The target was a bacterial NAD(P)H-dependent oxidoreductase.

Target sequence: MQTLNPTGQPLSVLILFAHPYPHRSRVNRALLEGVHDLPGVTINDLYERYPNFHIDIQREQELLSRADLLVMQYPIYWYNNPALLQQWKEKVLTLGFAYGSGGHVLRGKRLLCAISTGQAAQSYRPEGANRYAIEQTLRPMEQMARHCGMDYLKPFVLHGAPRLSEGEIQAGAGAYRLHLQRLLEEMAHG

Starting binder sequence: DDESDEAFIELISKLSIDEKARIIIFLIRQIEAVIEDNGGGSSDELEDLIEELIIYIEAYAEKANQ

All structures and outcomes described here came from computational prediction, and no binding was measured.

The first substitution, I23W, replaced a binder helix 2 residue that grazed the target's Ala171, Ala175 and Leu178. Against the target, this variant was predicted to perform worse than the starting design, which remained the working design. It could not be placed reliably, perhaps because the indole was too bulky to fit against the target helix.

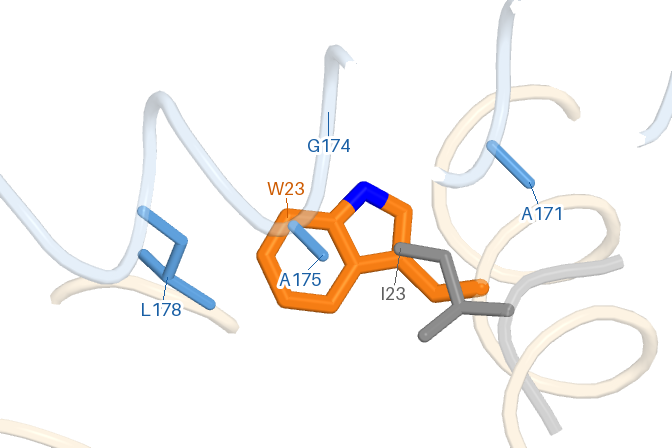
I23W is shown near target Ala171, Ala175 and Leu178, with the old side chain gray, the new one orange and target residues blue. Throughout, dashed lines are the polar contacts of just the one model drawn; the text follows the consensus of the predictions, so the two can differ.

A33F, also in helix 2, replaced an alanine resting against target His159. With it in place, the binder was predicted to bind far better, and it became the working design. Phe33 kept His159 and reached the target's Gly160, Arg163 and Leu164, although binder Tyr56 lost contact with target Leu178. The ring probably covered surface that a methyl group had left exposed.

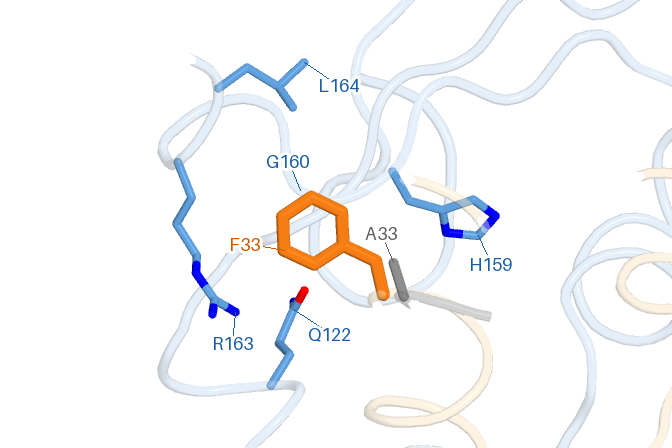
A33F is shown with target His159, Gly160, Arg163 and Leu164.

The next variant paired I23S with R29N. Binder Ile23 lay lightly against target Ala171 and Ala175, while Arg29 formed a salt bridge with target Glu168. Predicted binding deteriorated sharply, and the pair was discarded. No dependable binding mode emerged. Losing a hydrophobic side chain or a charge pair could each have been responsible.

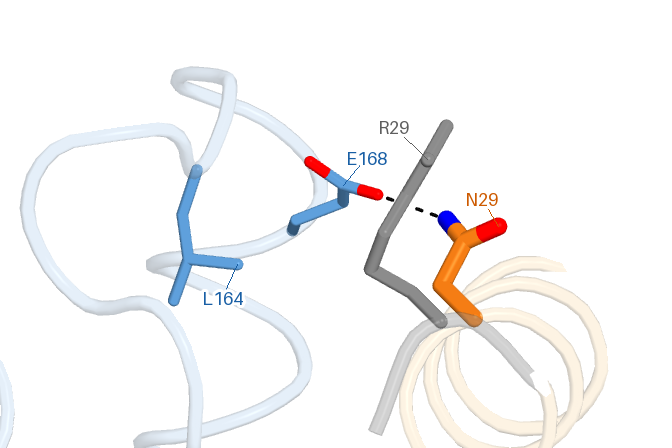
R29N is shown with target Leu164 and Glu168.

F8M, D37E and E45D spanned all three binder helices. Phe8 lay against target Arg182, and Asp37 shared a backbone hydrogen bond with target Asn130. Glu45 packed against and hydrogen-bonded to target His159, close to the like-charged Glu135. This variant was predicted to be a worse binder than the working design and was dropped. Met8 kept its contact and Glu37 added hydrogen bonds to target Thr117 and His159. However, Asp45 no longer packed against His159, and binder Asp5 lost its salt bridge to Arg182. Either loss may have contributed.

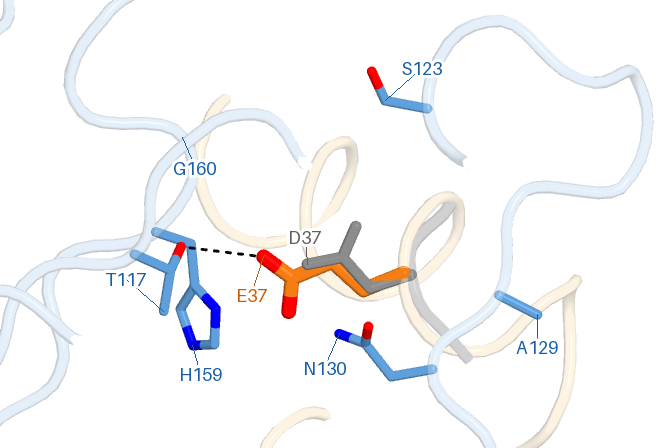
D37E is shown with target Thr117, Asn130 and His159.

E45N on its own altered the helix 3 glutamate lying between target His159 and Glu135. The modelled binding was weaker than that of the working design, which was retained. Asn45 kept the hydrogen bond to His159 but packed against target Ile134 instead. As with aspartate, the shorter side chain gave up packing on the histidine, which apparently mattered more than relieving charge repulsion.

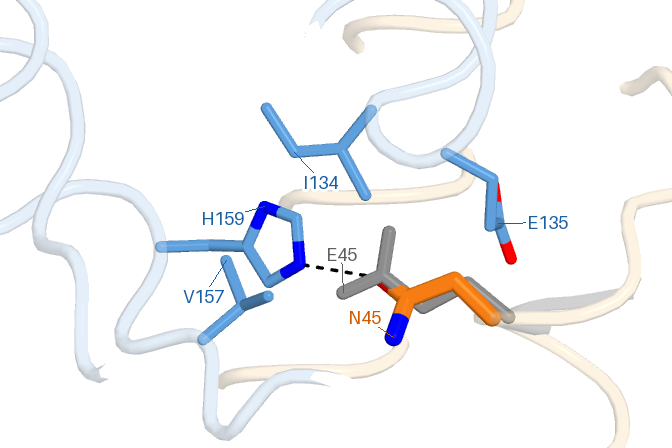
E45N is shown with target Ile134, Glu135 and His159.

E3M and A7I both lay in binder helix 1, where Glu3 brushed target His189 and Ala7 rested on target Glu185. The variant was predicted to perform better against the target, and both substitutions were carried forward. Met3 packed against His189, while Ile7 spanned the target's Arg182, Glu185 and Glu186. Charged side chains have aliphatic stems that can support hydrophobic packing, a plausible source of the gain, though the two contributions were not separated.

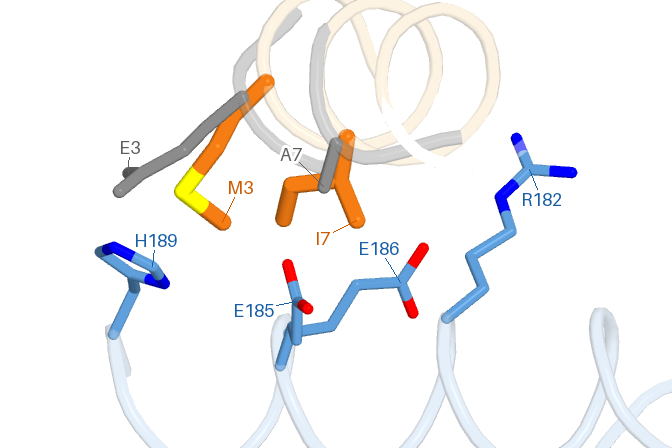
A7I and E3M are shown with target Arg182, Glu185, Glu186 and His189.

S4F, R22Q and F33V followed. Binder Ser4 hydrogen-bonded to target Arg182 and Glu186, Arg22 skimmed Ala171, and Phe33 covered the patch from His159 to Leu164. With these substitutions, the binder was expected to bind less well, and none was kept. Phe4 found no lasting partner, Gln22 remained peripheral, and Val33 reached only His159. Lost hydrogen bonds and reduced coverage were both plausible causes.

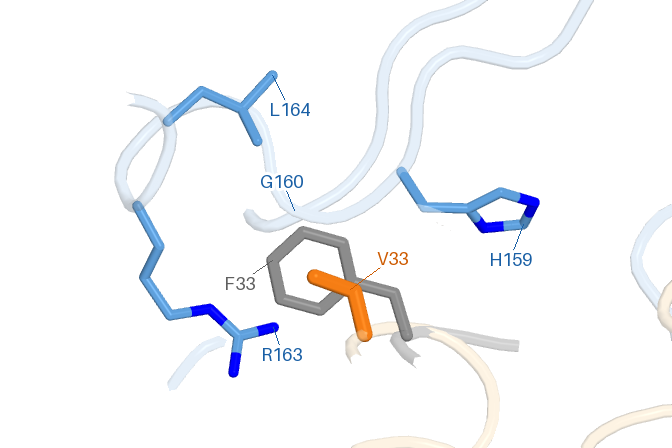
F33V is shown with target His159, Gly160, Arg163 and Leu164.

F26L, R29M and E36Q ran along binder helix 2. Phe26 sat on target Leu158, Ala171 and Gly172, while Arg29 and Glu36 formed salt bridges with target Glu168 and Arg163, respectively. Predicted binding declined, leaving the working design unchanged. Leu26 no longer reached Gly172, and both salt bridges disappeared, although Met29 packed against Leu164 and Glu168. Binder Phe33 also lost contact with Arg163 and Leu164. The new packing apparently did not offset these losses.

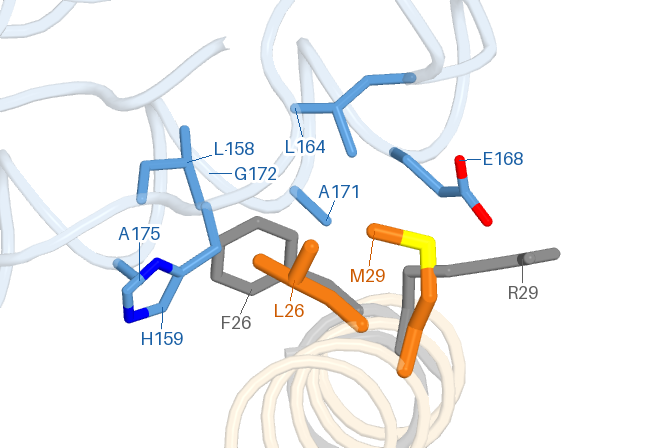
F26L and R29M are shown with target Leu158, Leu164, Glu168, Ala171 and Gly172.

S43T was then combined with E45N. Ser43, in a binder loop, had no persistent target contact, whereas Glu45 packed against and hydrogen-bonded to target His159. The variant was computed to be a poorer binder than the working design and was set aside. Thr43 gained no partner, and Asn45 retained only the hydrogen bond, consistent with the earlier cost of shortening this side chain.

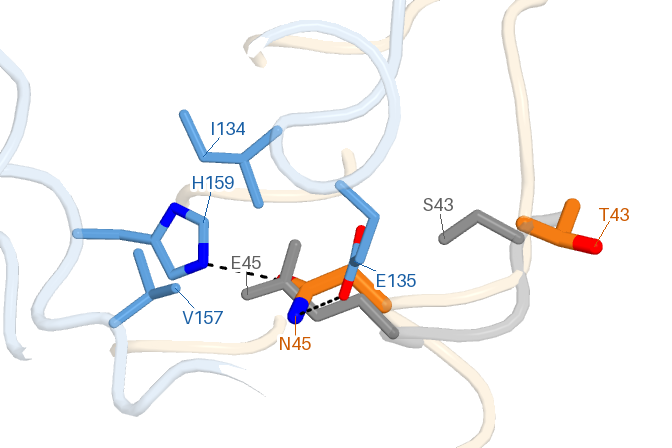
E45N and S43T are shown with target Ile134, Glu135 and His159.

R29Y, F33H and D37H changed three helix 2 contacts. Binder Arg29 paired with target Glu168, Phe33 covered His159 through Leu164, and Asp37 formed a salt bridge with Arg125 and a backbone hydrogen bond with Asn130. The modelled binding was far weaker, and the variant was rejected. Tyr29 touched only Leu164, His33 only His159, and His37 merely grazed Ala129 and Asn130. Binder Glu36 also lost its bridge to Arg163. Removing three charge pairs while reducing packing probably explained the size of the decline.

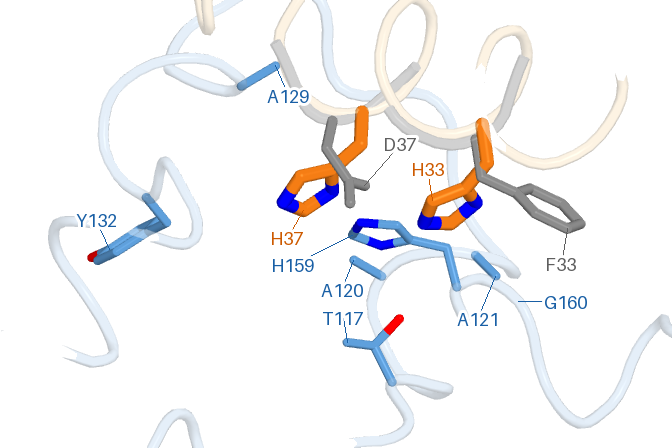
F33H and D37H are shown with target Thr117, Ala129, His159 and Gly160.

M3V, Q30D and E36A came next. Binder Met3 lay against target His189, and Glu36 paired with target Arg163. Gln30 packed against target Leu158 and His159 and hydrogen-bonded to the latter's backbone. Against the target, the variant was predicted to perform far worse and was not kept. Its placement was uncertain. Aspartate is shorter than glutamine and lacks its amide donor, so it may have suited that backbone poorly, but all three substitutions shortened contacting residues.

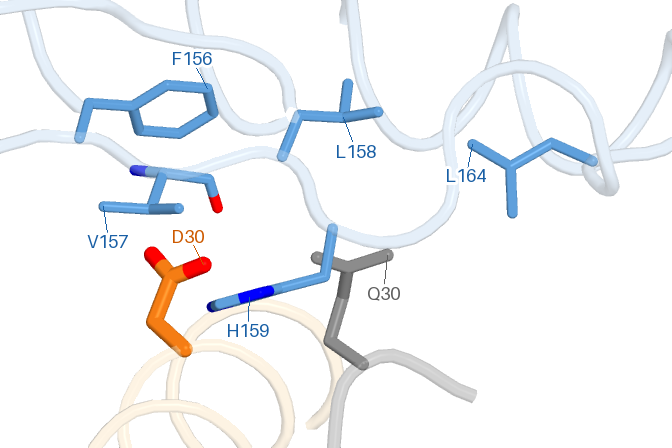
Q30D is shown near target Leu158 and His159, with the variant laid onto the earlier design's pose.

F8L and D37E replaced the binder phenylalanine against target Arg182 and the aspartate engaging target Arg125 and Asn130. With both in place, the binder was expected to bind about as well as before, and the working design stood. Leu8 preserved the Arg182 contact. Glu37 kept Asn130 but traded Arg125 for hydrogen bonds to Thr117 and His159, an apparently even exchange.

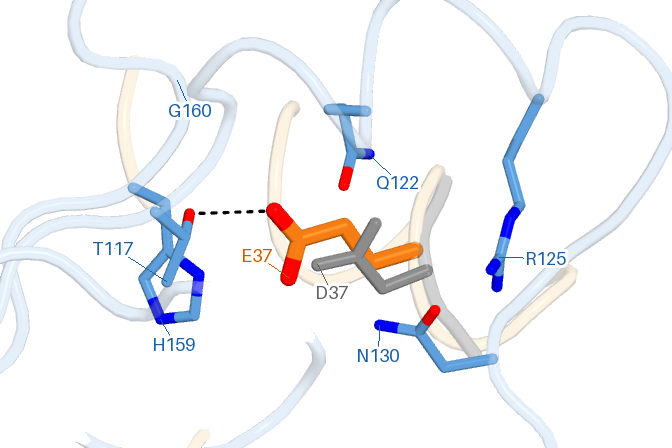
D37E is shown with target Thr117, Arg125, Asn130 and His159.

S43T was also tested alone, at the binder loop position that lacked a stable target partner. Predicted binding was essentially unchanged, and the substitution was not adopted. Thr43 likewise made no lasting contact. This suggested that E45N had caused the decline when the two were paired.

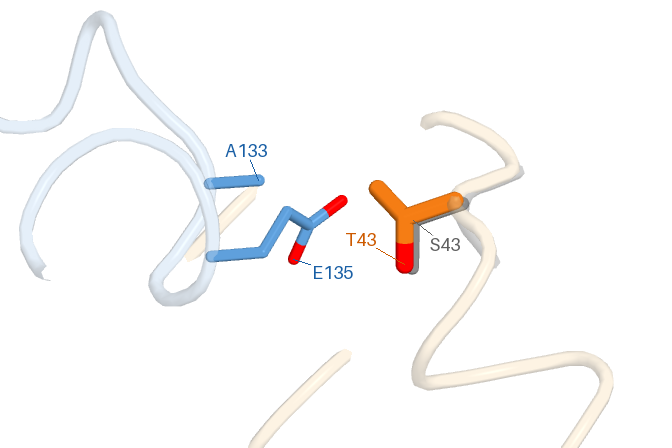
S43T is shown with target Ala133 and Glu135.

D37E alone lengthened the binder side chain that paired with target Arg125 beside Asn130. This variant was predicted to be about as good a binder as the working design, which was retained. Glu37 again exchanged Arg125 for target Thr117 and His159. Either acid therefore seemed acceptable here, and the similar result with F8L added implied that leucine was tolerated at position 8.

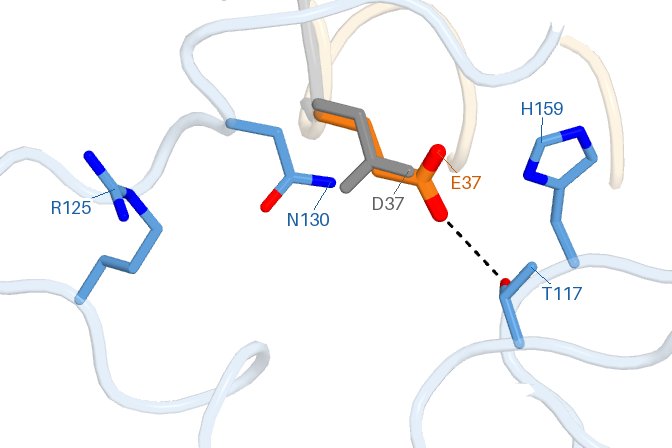
D37E is shown with target Thr117, Arg125, Asn130 and His159.

E6R, F8L and I28E were introduced together. Of the original binder residues, only Phe8 consistently touched the target, at Arg182. The modelled binding was far weaker, and the variant was discarded. No reliable complex was obtained, and the contacts did not explain why. Since F8L had seemed tolerated, the charge reversal at position 6 or a disturbance of helix packing by Glu28 was a likelier cause.

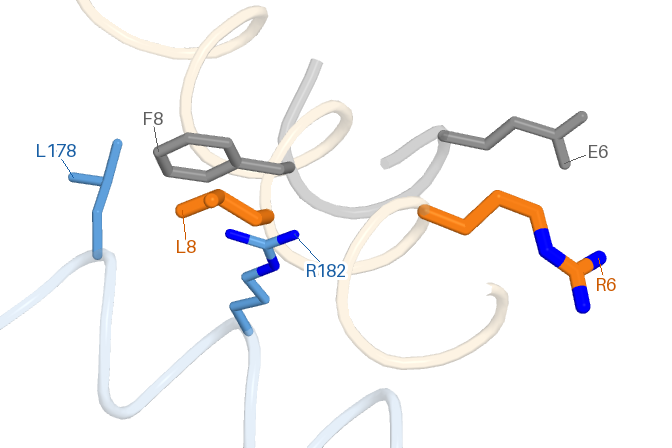
F8L and E6R are shown near target Leu178 and Arg182, with the variant laid onto the earlier design's pose.

Another variant combined E10R, V34A and S43T. Binder Glu10 and Ser43 had no regular target partners, while Val34 rested against target His159. The variant was predicted to perform better against the target, and all three substitutions were kept. Arg10 formed a salt bridge with target Glu185, Ala34 still touched His159, and Thr43 grazed Ala133. Binder Asp37 also gained packing and a hydrogen bond with target Thr117. The new charge pair may have helped, as may the extra room around position 34, but neither was tested alone.

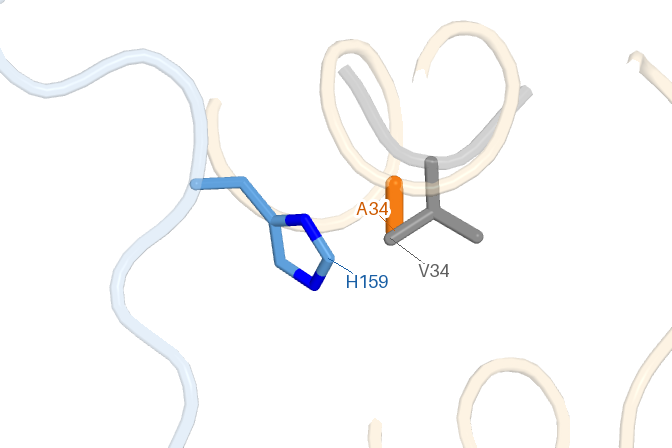
V34A is shown with target His159.

This variant was the best design overall. It carried E3M, A7I, E10R, A33F, V34A and S43T, had a confidently modelled interface, and was predicted to bind far better than the starting design.

Final binder sequence: DDMSDEIFIRLISKLSIDEKARIIIFLIRQIEFAIEDNGGGSTDELEDLIEELIIYIEAYAEKANQ

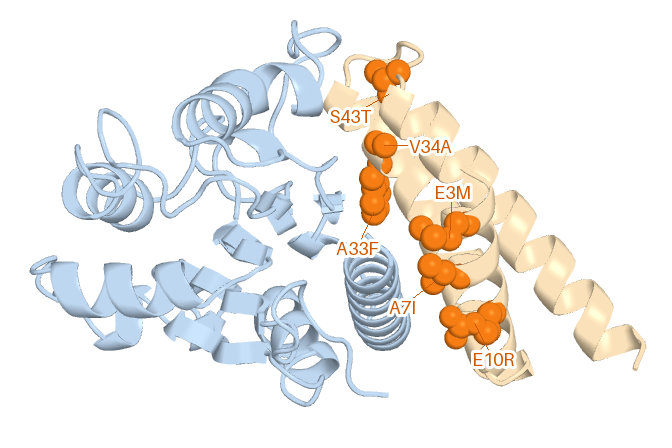
The whole final complex is shown with the target pale blue, the binder pale orange and side chains differing from the start as orange spheres.

The predictions favored a binder that covered the target's His159 loop and the long helix following it. The clearest preference was for phenylalanine at binder position 33, spanning target His159, Gly160, Arg163 and Leu164. Around it, the favored design kept Phe26 against target Leu158, Ala171 and Gly172, Gln30 on the His159 backbone, and a full-length glutamate at position 45. In binder helix 1, it placed hydrophobic residues at positions 3, 7, 8 and 11 along target Leu178 to His189, with Ser4 supplying hydrogen bonds.

Complementary charges bordered this packing: binder Asp5, Arg10, Arg29, Glu36 and Asp48 met target Arg182, Glu185, Glu168, Arg163 and Lys154, respectively, and either acid served at position 37. The predictions disfavored tryptophan at position 23 and asparagine at 45. With less certainty, because the substitutions came in groups, they also disfavored smaller residues at positions 26, 30 and 33, removal of the helix 2 salt bridges, and a charge in place of Ile28.